Biochemist: The target is a Clostridia protein with an HxlR-type helix-turn-helix domain, and the binder is a nanobody.

Target sequence: MSSHENCPCMAQCPLNRALKLIGGKWKMQILCSLHNNGPTRYNQLKRTLDGVSNTVLAGALRELEVDGLVVRREFLEVPVRVEYDIAEQSRSLIPILDQLGRWCDSLSAEGGNTANSGDDPADNGGAAL

Starting nanobody: QVQLVESGGGLVQAGGSLRLSCAASGFTSGFGAAAWYRQAPGKEREWVAAISSDGNQTRYADSVKGRFTISRDNAKNTVYLQMNSLKPEDTAVYYCNVLIFIEGEEIREYWGQGTQVTVSA

A model of the two together, with the target as the first chain:
């Protein structure tokens, strides 16, 4: 997986650090949803992420917030409104996640063939943006 | 269980000052945005001030701007309302309203029992 001799994919591997930040079932989906939909209230995010429990979503959002990948914004209206949004530093991650999704789509194209159906591994790649 | 303890109310002469406190405990998640409300006898509860969870944004009702200051100490999970230049019309029961992030729900709203502020002429 690493570039040949240049990546010590052990305790200090960048991919291991990436997994610590965005690993698990839901964190990448949360980031993509916030990117695509903009600032979102918790309950709307839960509805968008079909099948996520409150416990799992709340925990994932808290970890993403602590890690600086998601921001929680509070609007001091009456009553106070709270929204989640992608953090600025996470915007460069979105194209990477889109490419990962397209790669996964290419595997489900029968036989794992990278055949060039060419240029369109999935029409919804933009939705993950 | 989440608990809110309000204190600092009392009797004060017009022109005087009081500092209200609302200490929150009994949660493991996040102490979020907070607000103060007040209810005078025979009137509806009205909003007074609000503060964001990090303390960087504040907002005030027009009737208290320049006289009241909301603040917070997140190390103590406490919200304050400094009330200066008090007027008889500030007489009310003051309620602390806090948003607490509880695991399993994004936000839950909690209210204190209220603390009486009485401003005599």
């Amino acid at each position: 997986m690493s570039s040949h001799e240049n990546c010590p994919c052990m305790a200090q591997c960048p991919l291991n650090r990436a997994l610590k930040l965005i690993g698990g079932k839901w964190k990448m989906q949360i980031l993509c949803s916030l990117h695509n939909n903009g600032p979102t209230r918790y309950n709307q995010l839960k509805r968008t992420l079909d099948g996520v429990s409150n416990t799992v979503l709340a925990g994932a959002l808290r970890e993403l917030e602590v890690d600086g990948l998601v921001v929680r914004r509070e609007f001091l209206e009456v009553p106070v409104r709270v929204e989640y949004d992608i953090a600025e530093q996470s915007r460069s991650l979105i194209p990477i996640l889109d490419q990962l999704g397209r790669w996964c789509d290419s595997l489900s194209a029968e036989g794992g063939n990278t055949a060039n159906s060419g240029d369109d591994p999935a029409d919804n790649g933009g939705a993950a943006l | 269980q989440v608990q809110l303890v309000e204190s600092g109310g009392g009797l004060v002469q017009a022109g005087g000052s009081l500092r209200l406190s609302c200490a929150a405990s009994g949660f493991t998640s996040g102490f979020g945005a907070a607000a103060w409300y007040r209810q005078a006898p025979g009137k509806e509860r009205e909003w007074v001030a609000a503060i964001s969870s990090d303390g960087n944004q504040t907002r005030y009702a027009d009737s208290v701007k320049g006289r009241f200051t909301i603040s917070r100490d997140n190390a103590k999970n406490t919200v304050y309302l400094q009330m200066n230049s008090l007027k008889p019309e500030d007489t009310a029961v003051y309620y602390c309203n806090v948003l607490i992030f509880i695991e399993g729900e994004e936000i839950r709203e909690y209210w204190g029992q209220g603390t009486q502020v009485t401003v005599s002429a």

Where is the site?

Structural biologist: It spans target helices (Y42, T55, A58, R62, E65), strands (R72, E74, V82, Y84) and a loop from L76 to V80. Numbering is sequential along each chain, with no antibody scheme. Every structure and outcome here is computed from modelled interfaces, not measured. Each trial modifies the incumbent, the best design so far.

Biochemist: The first trial is G to R at position 32, in CDR1. The starting nanobody has no reliable pose, so the glycine's contacts are unknown. Does this qualify as a predicted improvement?

Structural biologist: It doesn't; predicted binding goes down. The pose remains uncertain, so no contact explains why.

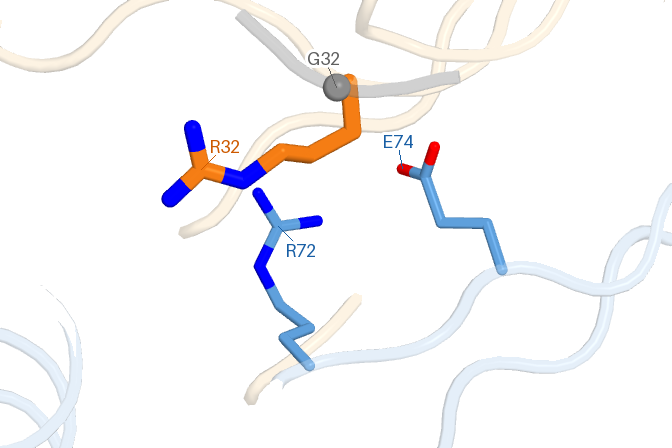
G to R at position 32 near target R72 and E74, with the old side chain gray, the new one orange and target residues blue. Each close-up shows one of several predicted models, with close polar atoms joined by dashes; the text counts only contacts that most of the models share.

Biochemist: Next is L to M at position 99, in CDR3, also without known contacts. Should I expect better or worse binding?

Structural biologist: Neither, it's about the same. These are similar hydrophobic side chains, and the nanobody still has no settled position.

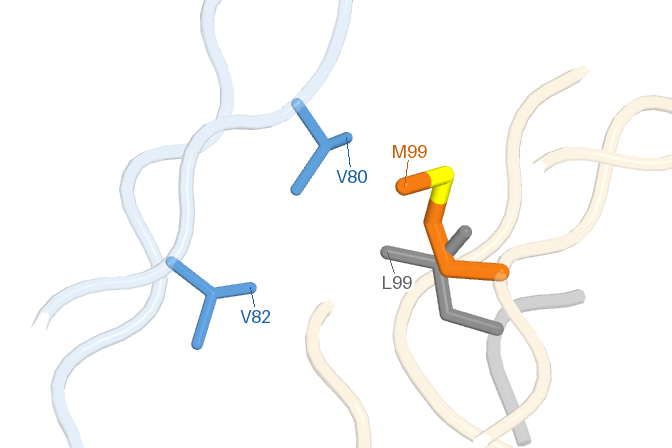
L to M at position 99, with target V80 and V82.

Biochemist: Is predicted binding worse or better with G to A at position 32 plus Q to F at position 57, in CDR2? Neither old residue has a known partner.

Structural biologist: Worse. Without a dependable pose, I can't explain the loss or assign it to either substitution.

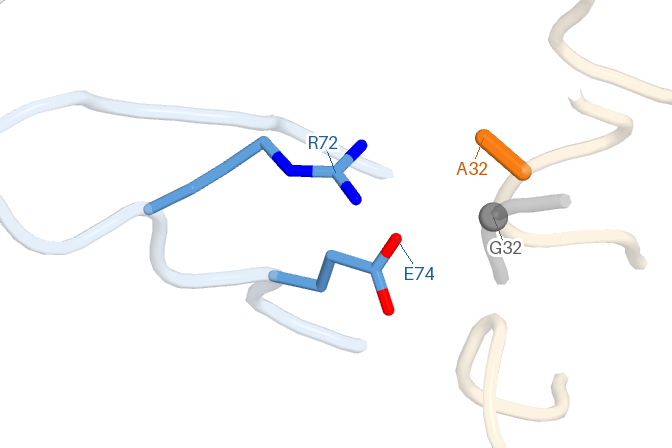
G to A at position 32, with target R72 and E74.

Biochemist: Is S to N at position 52, another CDR2 residue without known contacts, predicted to strengthen or weaken binding?

Structural biologist: Strengthen it, and this becomes the incumbent. A credible pose emerges, with N52 against target E74. The longer polar side chain may reach that strand more easily.

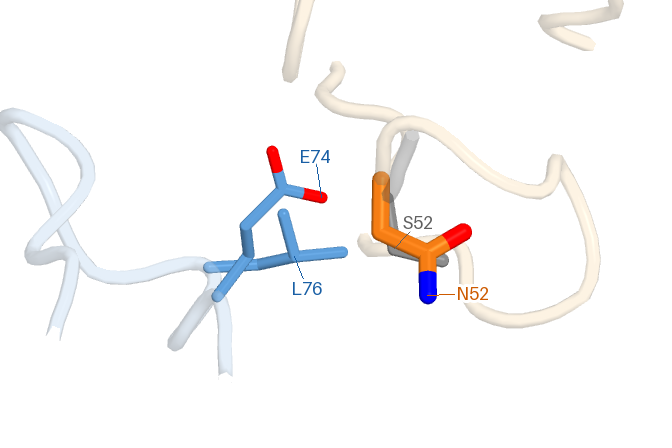
S to N at position 52, with target E74 and L76.

Biochemist: Now G to R at position 32 comes with I to E at position 107, in CDR3. The glycine grazes target R72 and E74, and the isoleucine rests on target V82. Does the pair make the cut?

Structural biologist: It does; predicted binding rises sharply, and both are carried forward. R32 forms a salt bridge with target E65 and lies against target R72, although that residue and target R62 share its charge. E107 bridges to target R72, while binder F101 moves from there to target R62. Complementary charges probably help, but this trial can't divide the credit.

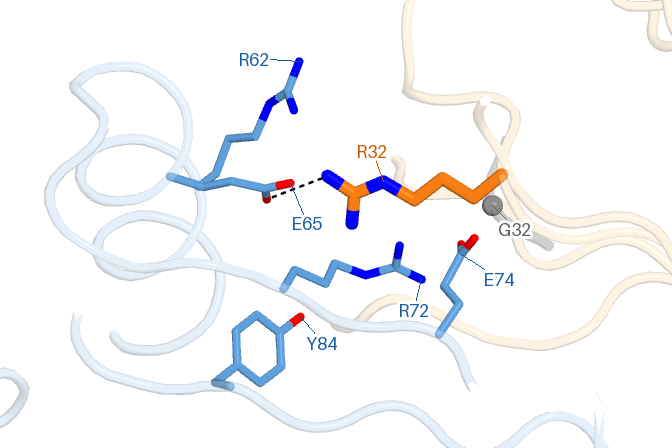
G to R at position 32, with target R62, E65, R72 and E74.

Biochemist: Take I to V at position 51, in CDR2, with E to Y at position 106, in CDR3. I51 brushes target L76, and E106 packs against target Y42. Would you expect better or worse binding?

Structural biologist: Worse; predicted binding drops. Both new residues keep the same partners, so the contacts leave this unexplained.

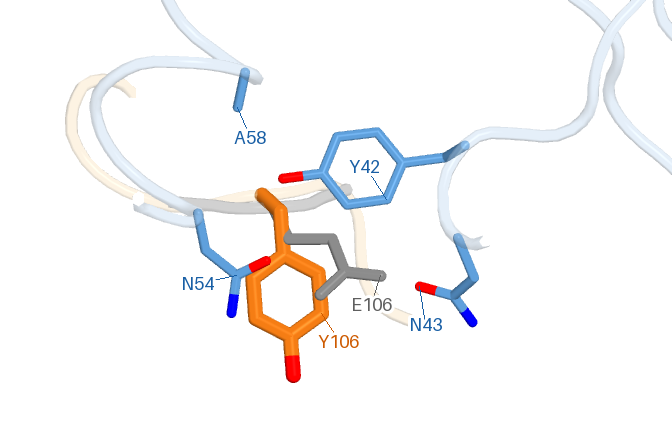
E to Y at position 106, with target Y42, N54 and A58.

Biochemist: E to Y at position 106 also comes with R to K at position 108. The glutamate touches target Y42, and the arginine has no lasting partner. Is the prediction worse or better?

Structural biologist: Worse. Y106 touches target Y42 and N54, K108 stays unengaged, and binder L99 loses target V80. That lost hydrophobic contact may contribute.

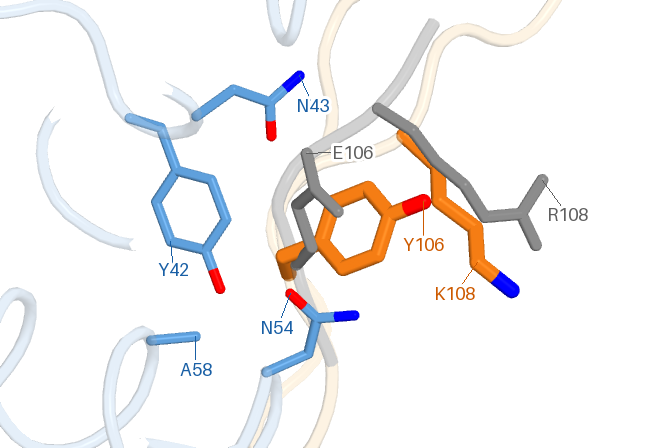
E to Y at position 106 and R to K at position 108, with target Y42, N54 and A58.

Biochemist: What about T to S at position 28, a CDR1 residue with no stable contact, alongside E to Y at position 106, beside target Y42? Does predicted binding strengthen or weaken?

Structural biologist: It weakens. S28 remains free, Y106 keeps target Y42, and binder S29 gains a hydrogen bond to target R62. None of that accounts for the decline.

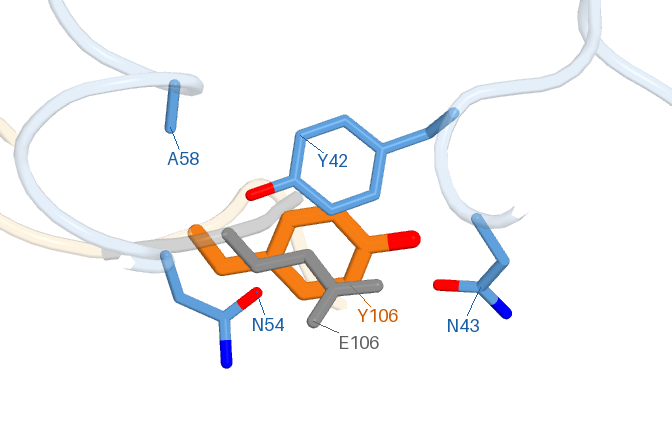
E to Y at position 106, with target Y42, N43 and A58.

Biochemist: R to W at position 32 replaces the arginine that bridges to target E65 and lies on target R72. Does it count as a predicted gain?

Structural biologist: No; predicted binding falls steeply. W32 finds no steady partner and the pose shifts. Binder A33 loses target E74, including a backbone hydrogen bond, and binder A50 loses target L76. Binder F31 picks up target R72 and V82, and binder N52 reaches target L76, apparently without compensating. The bulky ring seems a poor replacement for a flexible, charged chain.

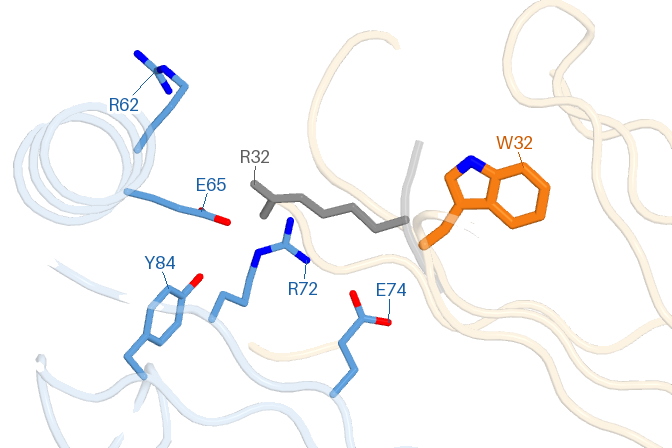
R to W at position 32, with target R62, E65 and R72.

Biochemist: Next, N to S at position 56, in CDR2, joins E to Y at position 106. N56 has no regular partner, and E106 has target Y42. Is this expected to beat the incumbent?

Structural biologist: No, predicted binding drops. S56 stays unengaged, and Y106 meets target N54 instead of Y42, which suggests the ring has no firm seat.

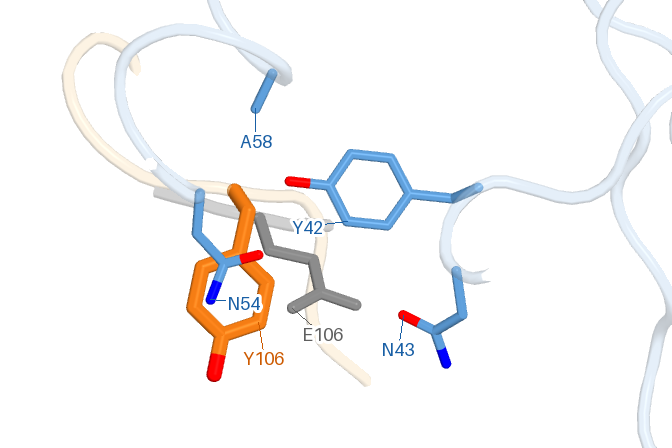
E to Y at position 106, with target Y42 and N54.

Biochemist: Is modelled binding worse or better with I to R at position 51 and L to S at position 99? I51 skims target L76, and L99 sits on target V80.

Structural biologist: Much worse, and the pose becomes unreliable. Serine offers a valine little hydrophobic surface, and arginine might disturb CDR2. Either could be responsible.

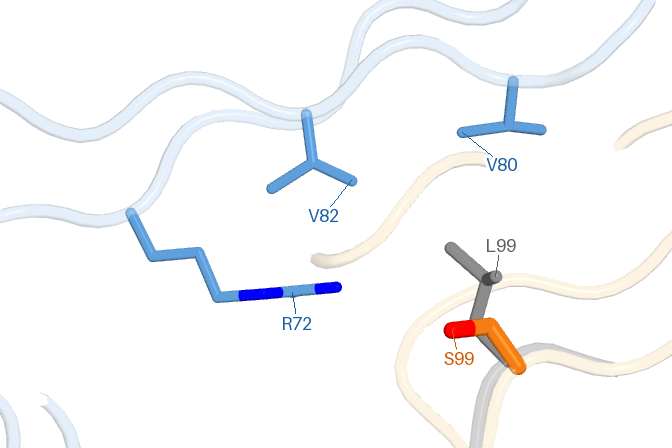
L to S at position 99, overlaid on the earlier design's pose, with target R72, V80 and V82.

Biochemist: R to G at position 32 removes the side chain touching target E65 and R72, while binder E107 stays. Is that predicted to strengthen or weaken binding?

Structural biologist: Weaken it. G32 only grazes target E74. This isolates the arginine's contribution in this background, probably through its salt bridge, even though it failed to help the starting design.

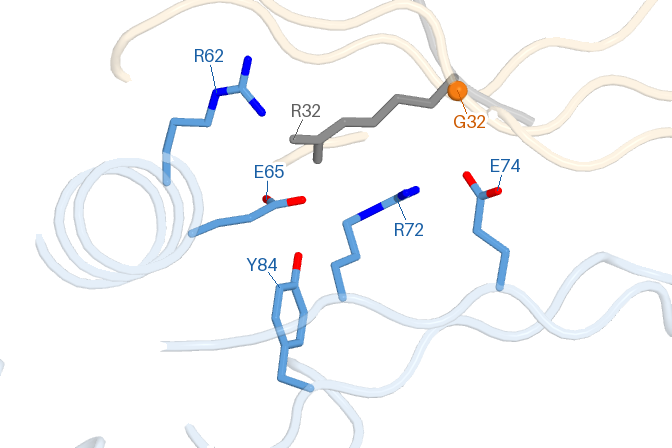
R to G at position 32, with target E65, R72 and E74.

Biochemist: Now E to Y at position 106 comes alone, again replacing the glutamate against target Y42. Does it qualify?

Structural biologist: It doesn't; predicted binding goes down. Y106 touches target Y42 and N54, while binder E107 comes close to the like-charged target E74, a possible penalty. The tyrosine is unfavorable by itself here, so its earlier companions need not have been harmful.

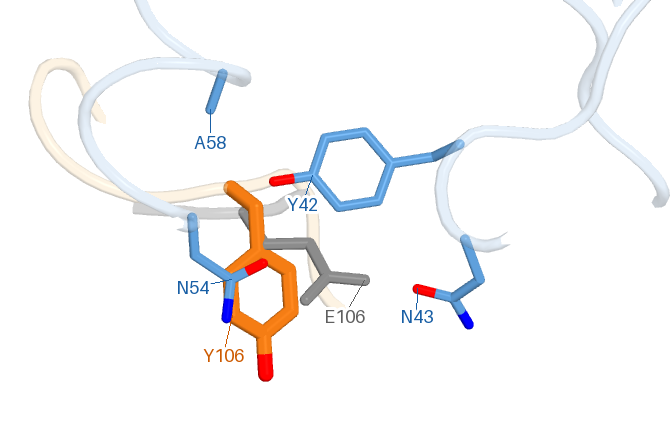
E to Y at position 106, with target Y42, N43 and N54.

Biochemist: Consider L to G at position 99 with G to N at position 104, both in CDR3. L99 contacts target V80, and the G104 backbone hydrogen-bonds to target T55. Should I expect better or worse?

Structural biologist: Far worse; predicted binding plunges. N104 still hydrogen-bonds to target T55, but G99 has no steady contact, and binder R32 and F101 move away from target R62. Lost hydrophobic packing is a plausible cause, though replacing the flexible G104 could also reshape the loop.

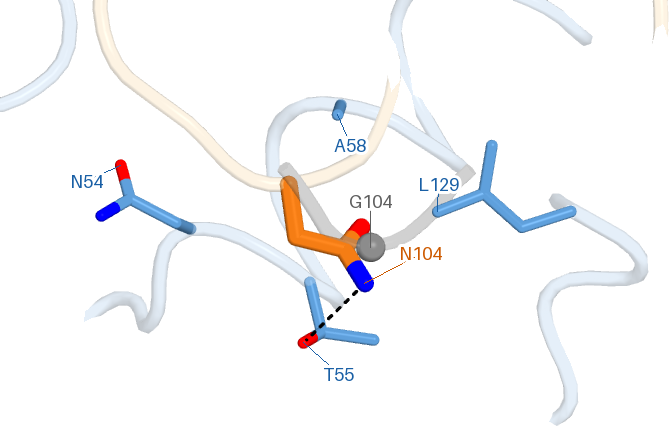
G to N at position 104, with the old binder overlaid on the new pose, near target N54, T55 and A58.

Biochemist: Is predicted binding worse or better with F to W at position 101? This CDR3 ring lies against target A58 and R62.

Structural biologist: Neither; it's essentially unchanged, so the incumbent stays. W101 keeps target R62 but loses A58, while the binder's framework Y37 gains target V78. Those changes may cancel.

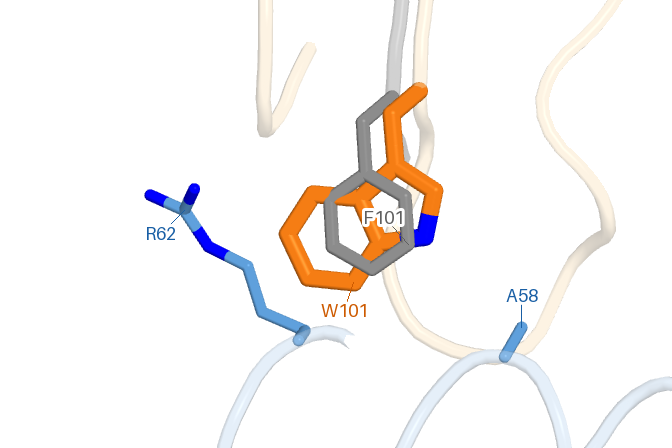
F to W at position 101, with target A58 and R62.

Biochemist: F to G at position 101 comes with E to Y at position 106. F101 covers target A58 and R62, and E106 touches target Y42. Is the pair predicted to strengthen or weaken binding?

Structural biologist: Strengthen it, making a new incumbent. G101 has no steady contact, but Y106 now packs against target Y42, A58 and Y84 and hydrogen-bonds to Y84. Binder S29 also settles against target R62. Removing the phenylalanine probably opens room around target A58 for the tyrosine. G101 never appears alone, so the gain belongs to the pair.

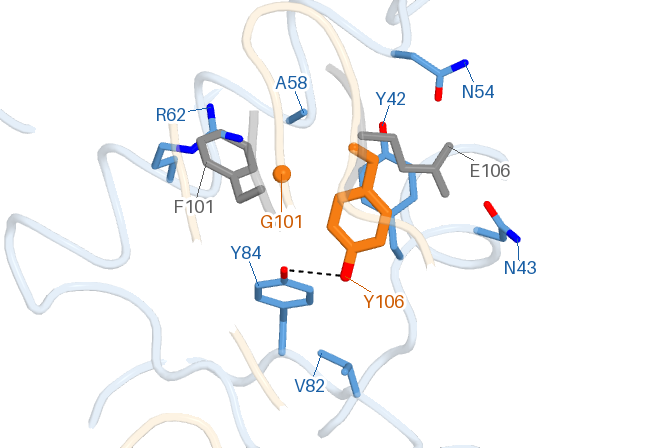
F to G at position 101 and E to Y at position 106, with target Y42, A58, R62 and Y84.

Biochemist: R to E at position 32 reverses the charge of the residue touching target E65 and R72. Does that count as an improvement?

Structural biologist: No; predicted binding falls sharply, and no trustworthy pose remains. A glutamate would lose the salt bridge and probably repel target E65.

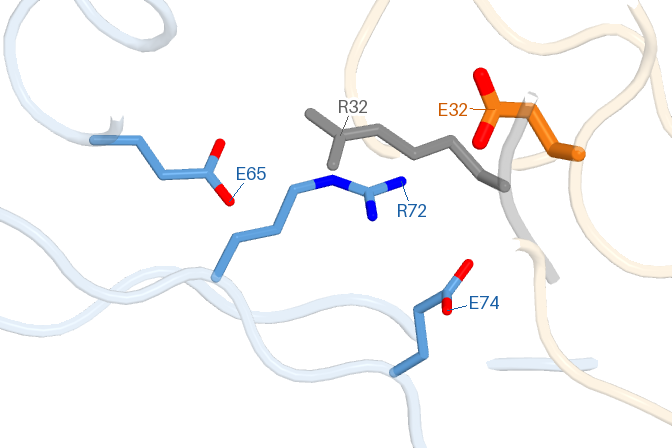
R to E at position 32, with target E65, R72 and E74.

Biochemist: Take T to N at position 58, in CDR2, with I to Y at position 102, in CDR3. T58 just reaches target L76, and I102 brushes target R62. Is the expectation better or worse?

Structural biologist: Much worse. N58 still only skims target L76. Y102 presses on target R62, binder S29 loses its packing there, and binder Y106 loses target A58 and its hydrogen bond to target Y84. The added ring may crowd this helix, though neither substitution is isolated.

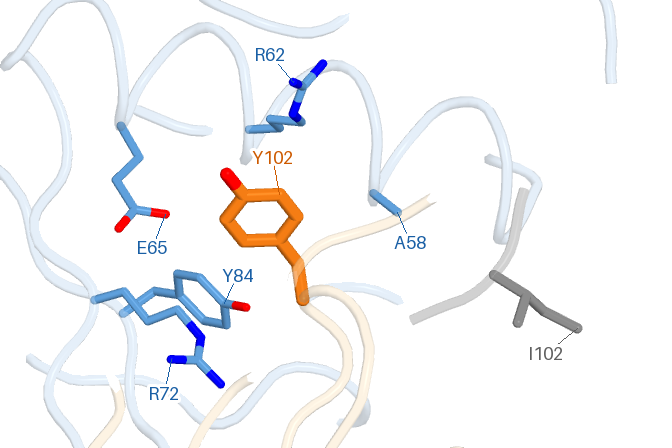
I to Y at position 102, with the old binder overlaid on the new pose, near target A58, R62 and Y84.

Biochemist: Which design comes out best overall?

Structural biologist: The one carrying R32, N52, G101, Y106 and E107. It has a confidently modelled interface and is predicted to bind far better than the start.

Final nanobody: QVQLVESGGGLVQAGGSLRLSCAASGFTSGFRAAAWYRQAPGKEREWVAAINSDGNQTRYADSVKGRFTISRDNAKNTVYLQMNSLKPEDTAVYYCNVLIGIEGEYEREYWGQGTQVTVSA

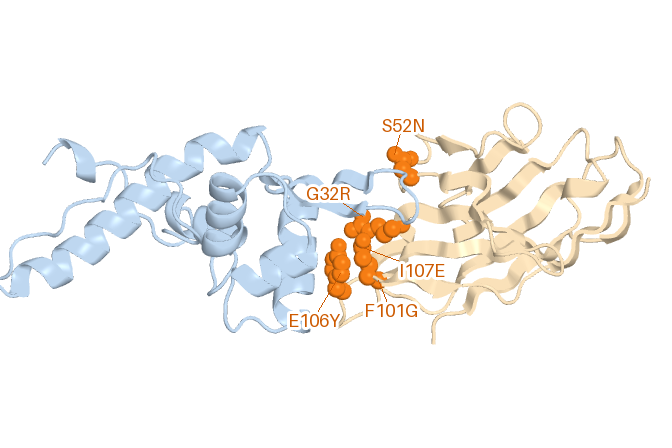
The whole final complex, with the target pale blue, the binder pale orange and side chains that differ from the start as orange spheres.

Biochemist: So what does this target want from a binder?

Structural biologist: The predictions favor complementary charges, with binder R32 bridging to target E65 and binder E107 to target R72. They also favor small or polar residues around target E74: binder N52 packs there, while binder S53 and the A33 backbone supply hydrogen bonds.

The target's loop takes mostly hydrophobic packing. Binder L99 and A33 meet target V80, binder Y37 and W47 meet target V78, and binder A50 and R59 meet target L76, whose backbone also accepts a hydrogen bond from R59.

Along the helices, binder S29 hydrogen-bonds to target R62, and the binder's G104 backbone to target T55. Binder Y106 fits against target Y42, A58 and Y84 when position 101 is glycine.

The predictions argue against glycine, tryptophan or glutamate at binder position 32 in this pose, and against Y106 while F101 remains. Shrinking binder L99 or enlarging binder I102 also looks risky, although those changes appear only alongside other substitutions.